Client: The target is a phage head closure protein from an unclassified Gemella: MSLMYNLQPASVLTFKETVSKSGAKSKEWVEDREIKLSLNSVSELYFADDFKRSEVSHIALTFDKSLSSRNNRLKIGGRVFEIVSCSSEHRLSFLSLKEYVYNG

The starting minibinder is: GEEEEDEDEDDEEDAGELALIIVIQEIINYIKRQKKKNGGRVDKEKVMKIAEAFIQDNRDFFDDDDIEEIRQLVDFIMSQ

In silico complex, binder last:
Amino acid sequence: MSLMYNLQPASVLTFKETVSKSGAKSKEWVEDREIKLSLNSVSELYFADDFKRSEVSHIALTFDKSLSSRNNRLKIGGRVFEIVSCSSEHRLSFLSLKEYVYNG
Amino acid sequence: GEEEEDEDEDDEEDAGELALIIVIQEIINYIKRQKKKNGGRVDKEKVMKIAEAFIQDNRDFFDDDDIEEIRQLVDFIMSQ
Repeated sequence: MSLMYNLQPASVLTFKETVSKSGAKSKEWVEDREIKLSLNSVSELYFADDFKRSEVSHIALTFDKSLSSRNNRLKIGGRVFEIVSCSSEHRLSFLSLKEYVYNG
Repeated sequence: GEEEEDEDEDDEEDAGELALIIVIQEIINYIKRQKKKNGGRVDKEKVMKIAEAFIQDNRDFFDDDDIEEIRQLVDFIMSQ
């Protein structure tokens, strides 16, 4: 029985430094691979007034074990998320995500 | 990592891993639903009882470490 209604594709972004001809380093988040995860908004878990106590905007669950807050971000539905914390001690990885405000 | 060395038996490993995420996601969905209905309040004790029921419904897929993982994650979620 397959109950995958809450798993959705997410692009894993990996930090990569590139050096321009002028020697300037640029931080670039490169799409590395696609994973499946369950994405849940924290605002739906906590009503409005308690939201300020958490820097986390979303919680995600995934079986991918290679994620780190330093090296990876997630692109989900065109939105980019920073990994605030990543717990990979067990079979399932638990991610706390903050939606990255992208003012580009 | 050589997880696919066995055969392409999706039912074996995928079923157990799928059961884990389904149970946790259903607990999260329950919390969301209760917060929506009750104006933002959720009874932690009732959440834990629902979690135990989901665990029992899927007991065949979980070893003791899985069950402990589910409990710890639910407790963490309730602390948010």

Consultant: The structures are modelled, so every effect on binding is a prediction, not a measurement.

Client: In the binder's first helix, I31 touches target L45, while K32 hydrogen-bonds to target N40, pairs with E44 and rests on L45. How do I31→A and K32→H, with G39→M in a loop off the interface, alter recognition?

Consultant: Predicted recognition is essentially unchanged, so the starting design remains the incumbent. H32 only leans on target E44, and A31 and M39 make no lasting contact. The lost interactions appear dispensable here.

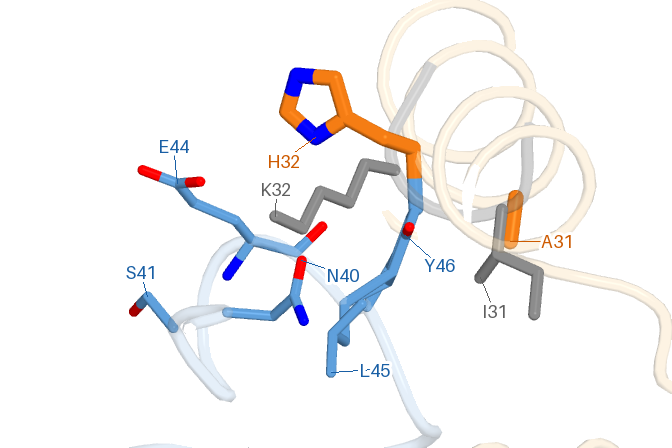
K32→H and I31→A near target N40, E44 and L45, with old side chains gray, new ones orange and target residues blue. In every panel, a dashed line is a polar contact in that particular model; the text follows the consensus of the predictions, so the two can differ.

Client: Binder I28, in the same helix, lies against target N40 and L45. If we make I28→V and K32→F, do we lose affinity?

Consultant: No, predicted affinity holds about level, and the incumbent stays. The binder shifts, V28 only grazes target I59, and F32 meets V42, Y46 and I59. That hydrophobic packing may offset the lost polar bonds.

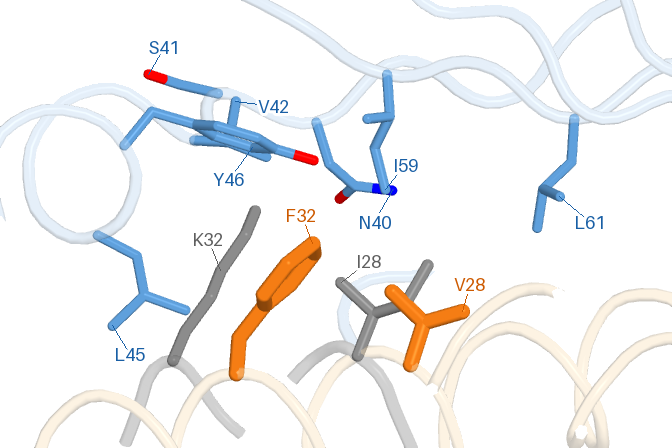
K32→F and I28→V beside target V42, L45, Y46 and I59.

Client: In the third helix, binder E69 touches target H90 and hydrogen-bonds to the backbone of R91 and L92. Would E69→Q strengthen the grip?

Consultant: Yes, modelled binding strengthens, and this mutant becomes the incumbent. Q69 keeps the H90 contact and the L92 backbone bond, and now also packs against L92. A neutral amide probably costs less to bury there than a charged carboxylate.

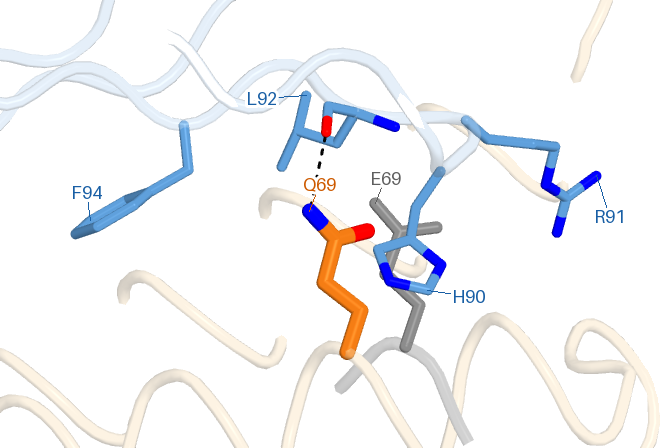
E69→Q beside target H90, R91 and L92.

Client: Binder E17, in the first helix, contacts target F63 and R91, and I77, in the third, contacts target Y46 and I59. With E17→G and I77→L, would the binder hold on more firmly?

Consultant: Yes, more firmly in the prediction, and both swaps carry forward. Yet G17 merely brushes target F63 and R91, and L77 brushes L45 and I59. These thinner contacts do not explain the gain, and neither swap can be credited alone.

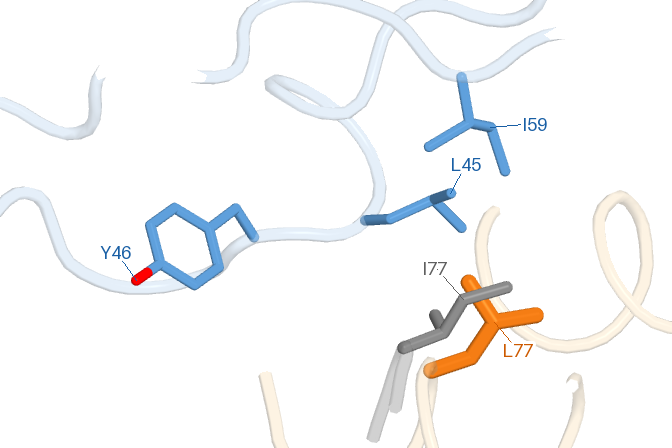
I77→L near target L45, Y46 and I59.

Client: Binder E7, early in the first helix, and S79, in the tail, have no steady target contact. Do E7→I and S79→P reduce the hold?

Consultant: No, the computed hold becomes firmer, and both join the incumbent. Neither new residue engages the target, but binder D14 and L18 now reach target F63, and binder K32 trades its bond to target N40 for one to the S41 backbone. The benefit is presumably indirect.

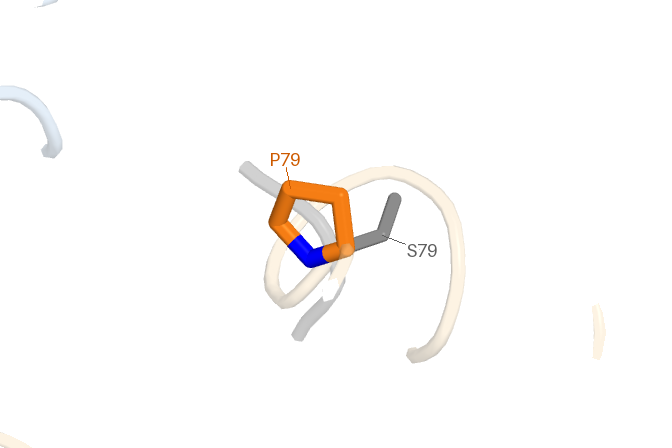
S79→P, with no target residue near enough to draw.

Client: Binder I21, in the first helix, nestles among target L7, L61, F63 and L92. Binder D65, in the third, hydrogen-bonds to target H90. What would you expect I21→L and D65→Q to do to binding?

Consultant: I expect them to weaken it, so neither is kept. L21 has the same neighbours, but Q65 loses the bond and hardly reaches H90. Either that loss or leucine's different branching could be responsible.

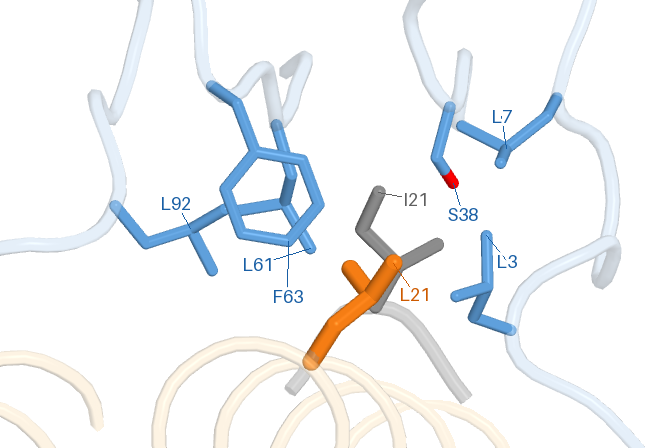
I21→L among target L7, L61, F63 and L92.

Client: Binder G17 skims target F63, R91 and L92, next to I21's hydrophobic patch. How do G17→H and I21→S alter recognition?

Consultant: Predicted recognition worsens sharply, and the incumbent stands. H17 presses against all three residues, while S21 gives up its packing for a hydrogen bond to target S38. Leaving the patch uncovered is a likely cost, though histidine may also crowd the site.

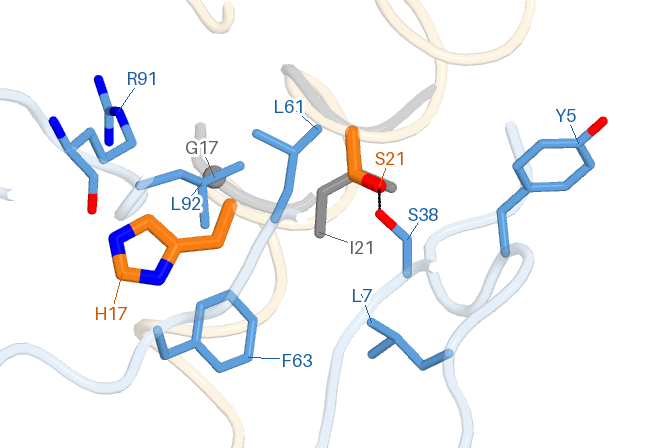
I21→S and G17→H near target S38, L61, F63 and R91.

Client: Binder F61, in the second helix, only grazes target R91. If we make F61→H, do we lose affinity?

Consultant: No, modelled affinity is about the same, and the swap is not adopted. H61 is just as marginal a contact, which probably explains why a more polar ring is tolerated.

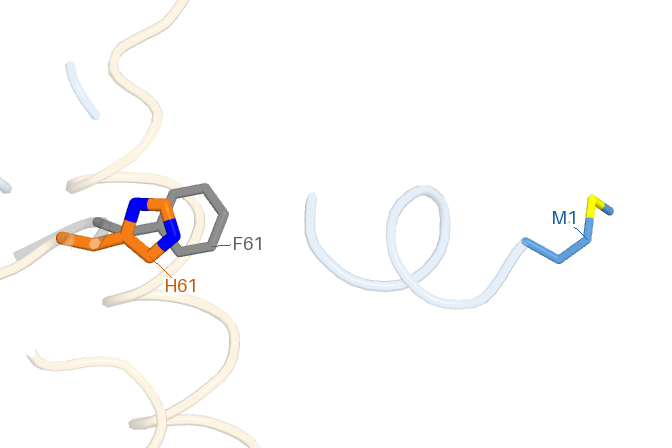
F61→H with target M1.

Client: Binder L18, in the first helix, rests on target Y5 and F63, and D66, in the third, forms a salt bridge with target R91. Would L18→E and D66→E strengthen the grip?

Consultant: No, the predicted grip is far weaker, so both are dropped. E66 keeps the salt bridge, but E18 scarcely meets either ring. I suspect the charge replacing a hydrophobic contact, although the swaps are not separated.

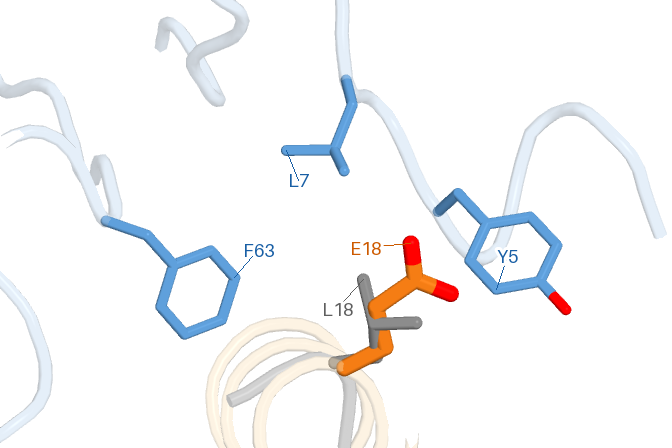
L18→E near target Y5, L7 and F63.

Client: Binder I24, in the first helix, sits on target L61, and L73, in the third, on target F94. With I24→L and L73→M, would the binder hold on more firmly?

Consultant: No, less firmly by prediction, and the incumbent remains. Both keep their partners, but the binder moves, losing contacts that include its I28 against target I59. Shape seems to matter here as well as hydrophobicity.

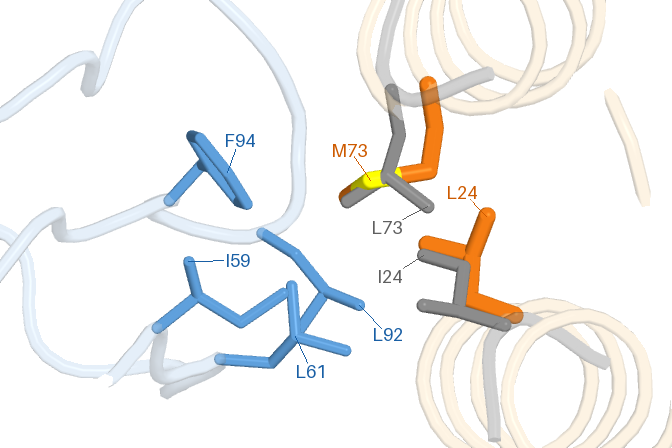
L73→M and I24→L beside target L61 and F94.

Client: Binder G1, at the N-terminus, has no steady contact, and G16, in the first helix, brushes target R91. Binder F76, in the third, touches target V56, I59, F94 and S96. Do G1→S, G16→A and F76→Y reduce the hold?

Consultant: No, the predicted hold is firmer, and all three enter the incumbent. S1 stays free, A16 packs against target R91, and Y76 retains only target F94. Binder L18 gains target L3 and L7. Alanine may steady the helix while adding contact, but no swap is isolated.

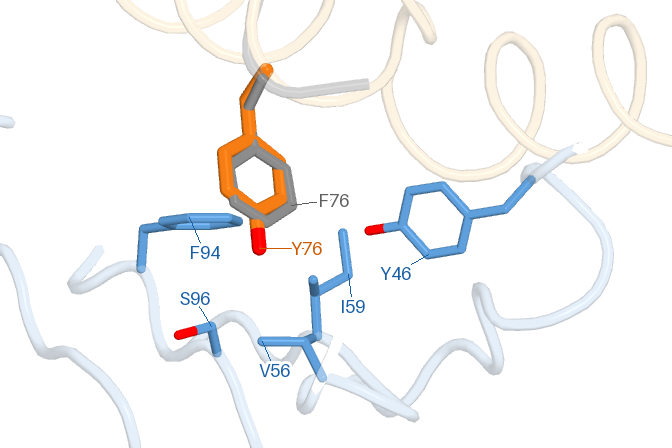
F76→Y near target V56, I59, F94 and S96.

Client: Binder I21 now contacts target N6, L7, S38, L61 and L92, and K35, further along the helix, touches target L45. What would you expect from I21→F and K35→R?

Consultant: Probably weaker binding, so neither is kept. F21 adds target L3 and F63, and R35 spreads from target E44 to F47, bonding to the Y46 backbone. However, binder L18, I28 and K32 lose target L7, I59 and S41 respectively, suggesting that added bulk unseats the helix.

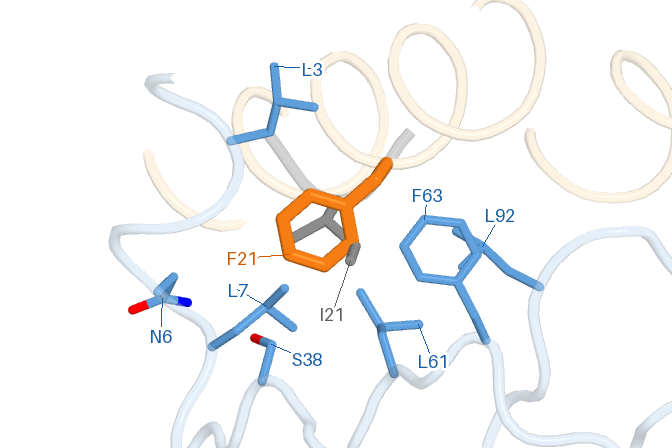
I21→F among target L3, L7, L61, F63 and L92.

Client: Binder D6, early in the first helix, has no steady partner. How does D6→Q, with I21→F in the hydrophobic patch, alter recognition?

Consultant: Recognition worsens in the model, leaving the incumbent in place. Q6 stays free, and F21 reaches target Y5 and F63. The same neighbouring contacts vanish without K35→R, which points towards phenylalanine.

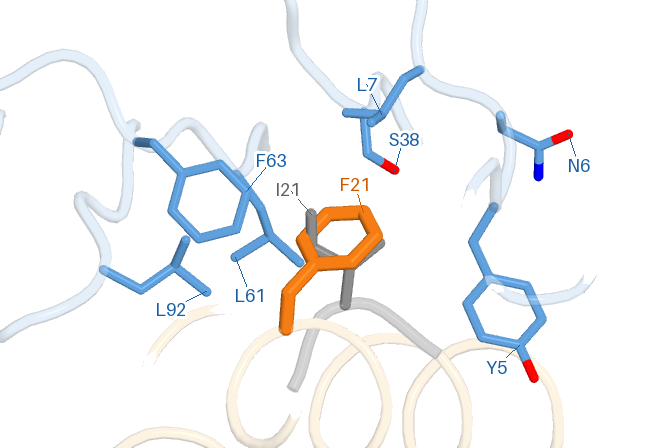
I21→F near target Y5, L7, L61 and F63.

Client: Binder E3, in that helix, also lacks a partner. If we make E3→V along with D6→Q and I21→F, do we lose affinity?

Consultant: Yes, computed affinity falls below the incumbent's, and the mutant is set aside. V3 and Q6 make no lasting contact, so they probably cannot offset the same losses along the helix.

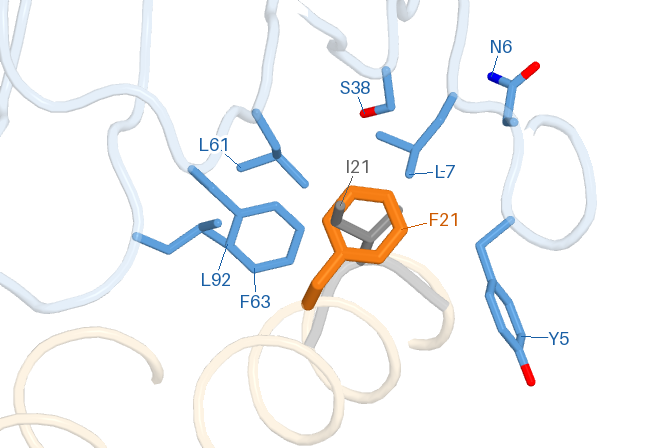
I21→F beside target Y5, S38, F63 and L92.

Client: Would combining D6→Q, I21→F and K35→R, at the free, hydrophobic-patch and target L45 positions respectively, strengthen the grip?

Consultant: No, the predicted grip weakens, and the incumbent stays. R35 bonds to the target L45 backbone and touches Y46, but the same losses recur. F21 is common to these mutants and is plausibly too bulky, though it never appears alone.

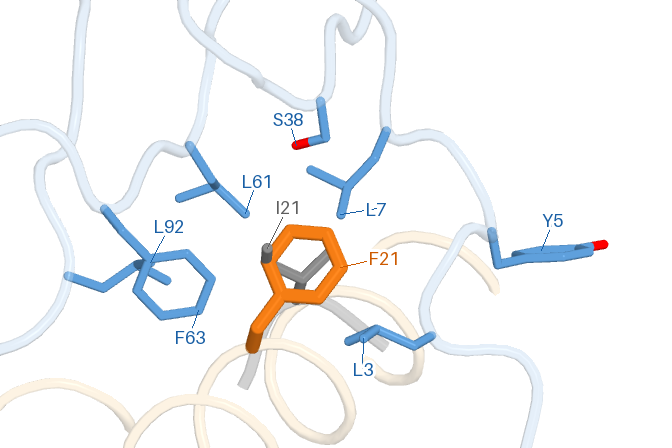
I21→F among target L7, S38, L61 and F63.

Client: Binder G17 still skims target F63, R91 and L92, and L18 lies on target L3 and L7. With G17→D and L18→Y, would the binder hold on more firmly?

Consultant: No, far less firmly in the prediction, so both are discarded. D17 touches target F63 and pairs with R91, while Y18 moves to target M4 and Y5. Binder A16 loses target R91, and binder I21 loses target S38 and L61. The larger side chains may disturb packing that a salt bridge cannot replace.

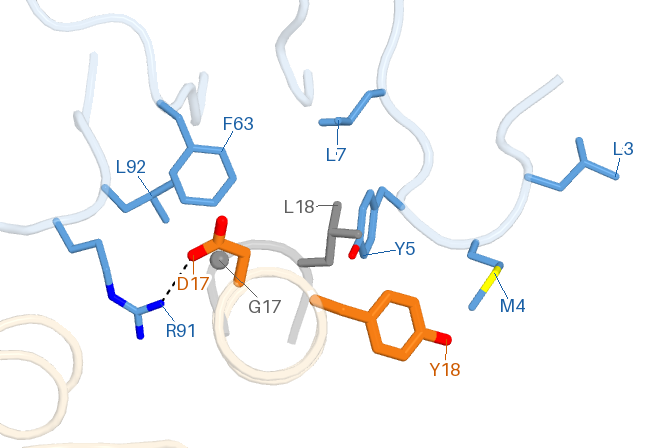
L18→Y and G17→D near target M4, Y5, F63 and R91.

Client: Which design is best overall?

Consultant: The incumbent, carrying G1→S, E7→I, G16→A, E17→G, E69→Q, F76→Y, I77→L and S79→P. It has a confidently modelled interface and is predicted to bind far better than the start: SEEEEDIDEDDEEDAAGLALIIVIQEIINYIKRQKKKNGGRVDKEKVMKIAEAFIQDNRDFFDDDDIEQIRQLVDYLMPQ

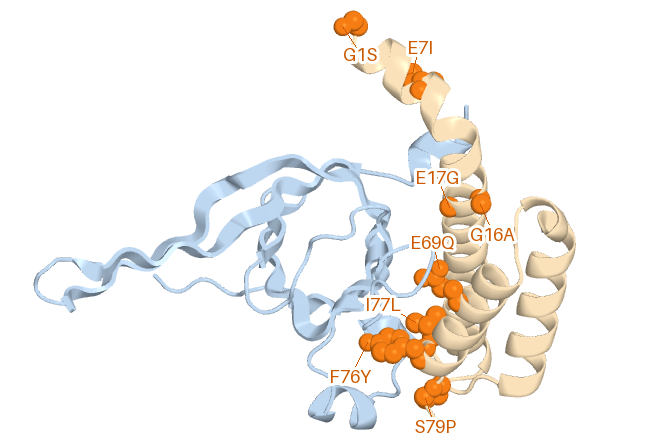
The whole final complex, with the target pale blue, the binder pale orange and changed side chains as orange spheres.

Client: What does this target want from a binder?

Consultant: The predictions favor closely fitted aliphatic side chains: binder L18 on target L3 and L7, I21 among target L7, L61 and L92, I24 on target L61, and L73 on target F94, with aromatic Y76 alongside. At target H90 to L92, they favor neutral Q69, the clearest single gain, together with D65 bonding to H90 and D66 pairing with R91. Small residues appear to suit binder positions 16 and 17, while 31, 32 and 61 seem tolerant.

Mostly on the evidence of combined swaps, the predictions argue against polar or bulky residues at binder 18 and 21, enlarging G17, and reshaping I24 and L73 together. Extra contacts are not favored when they come at the expense of the hydrophobic fit.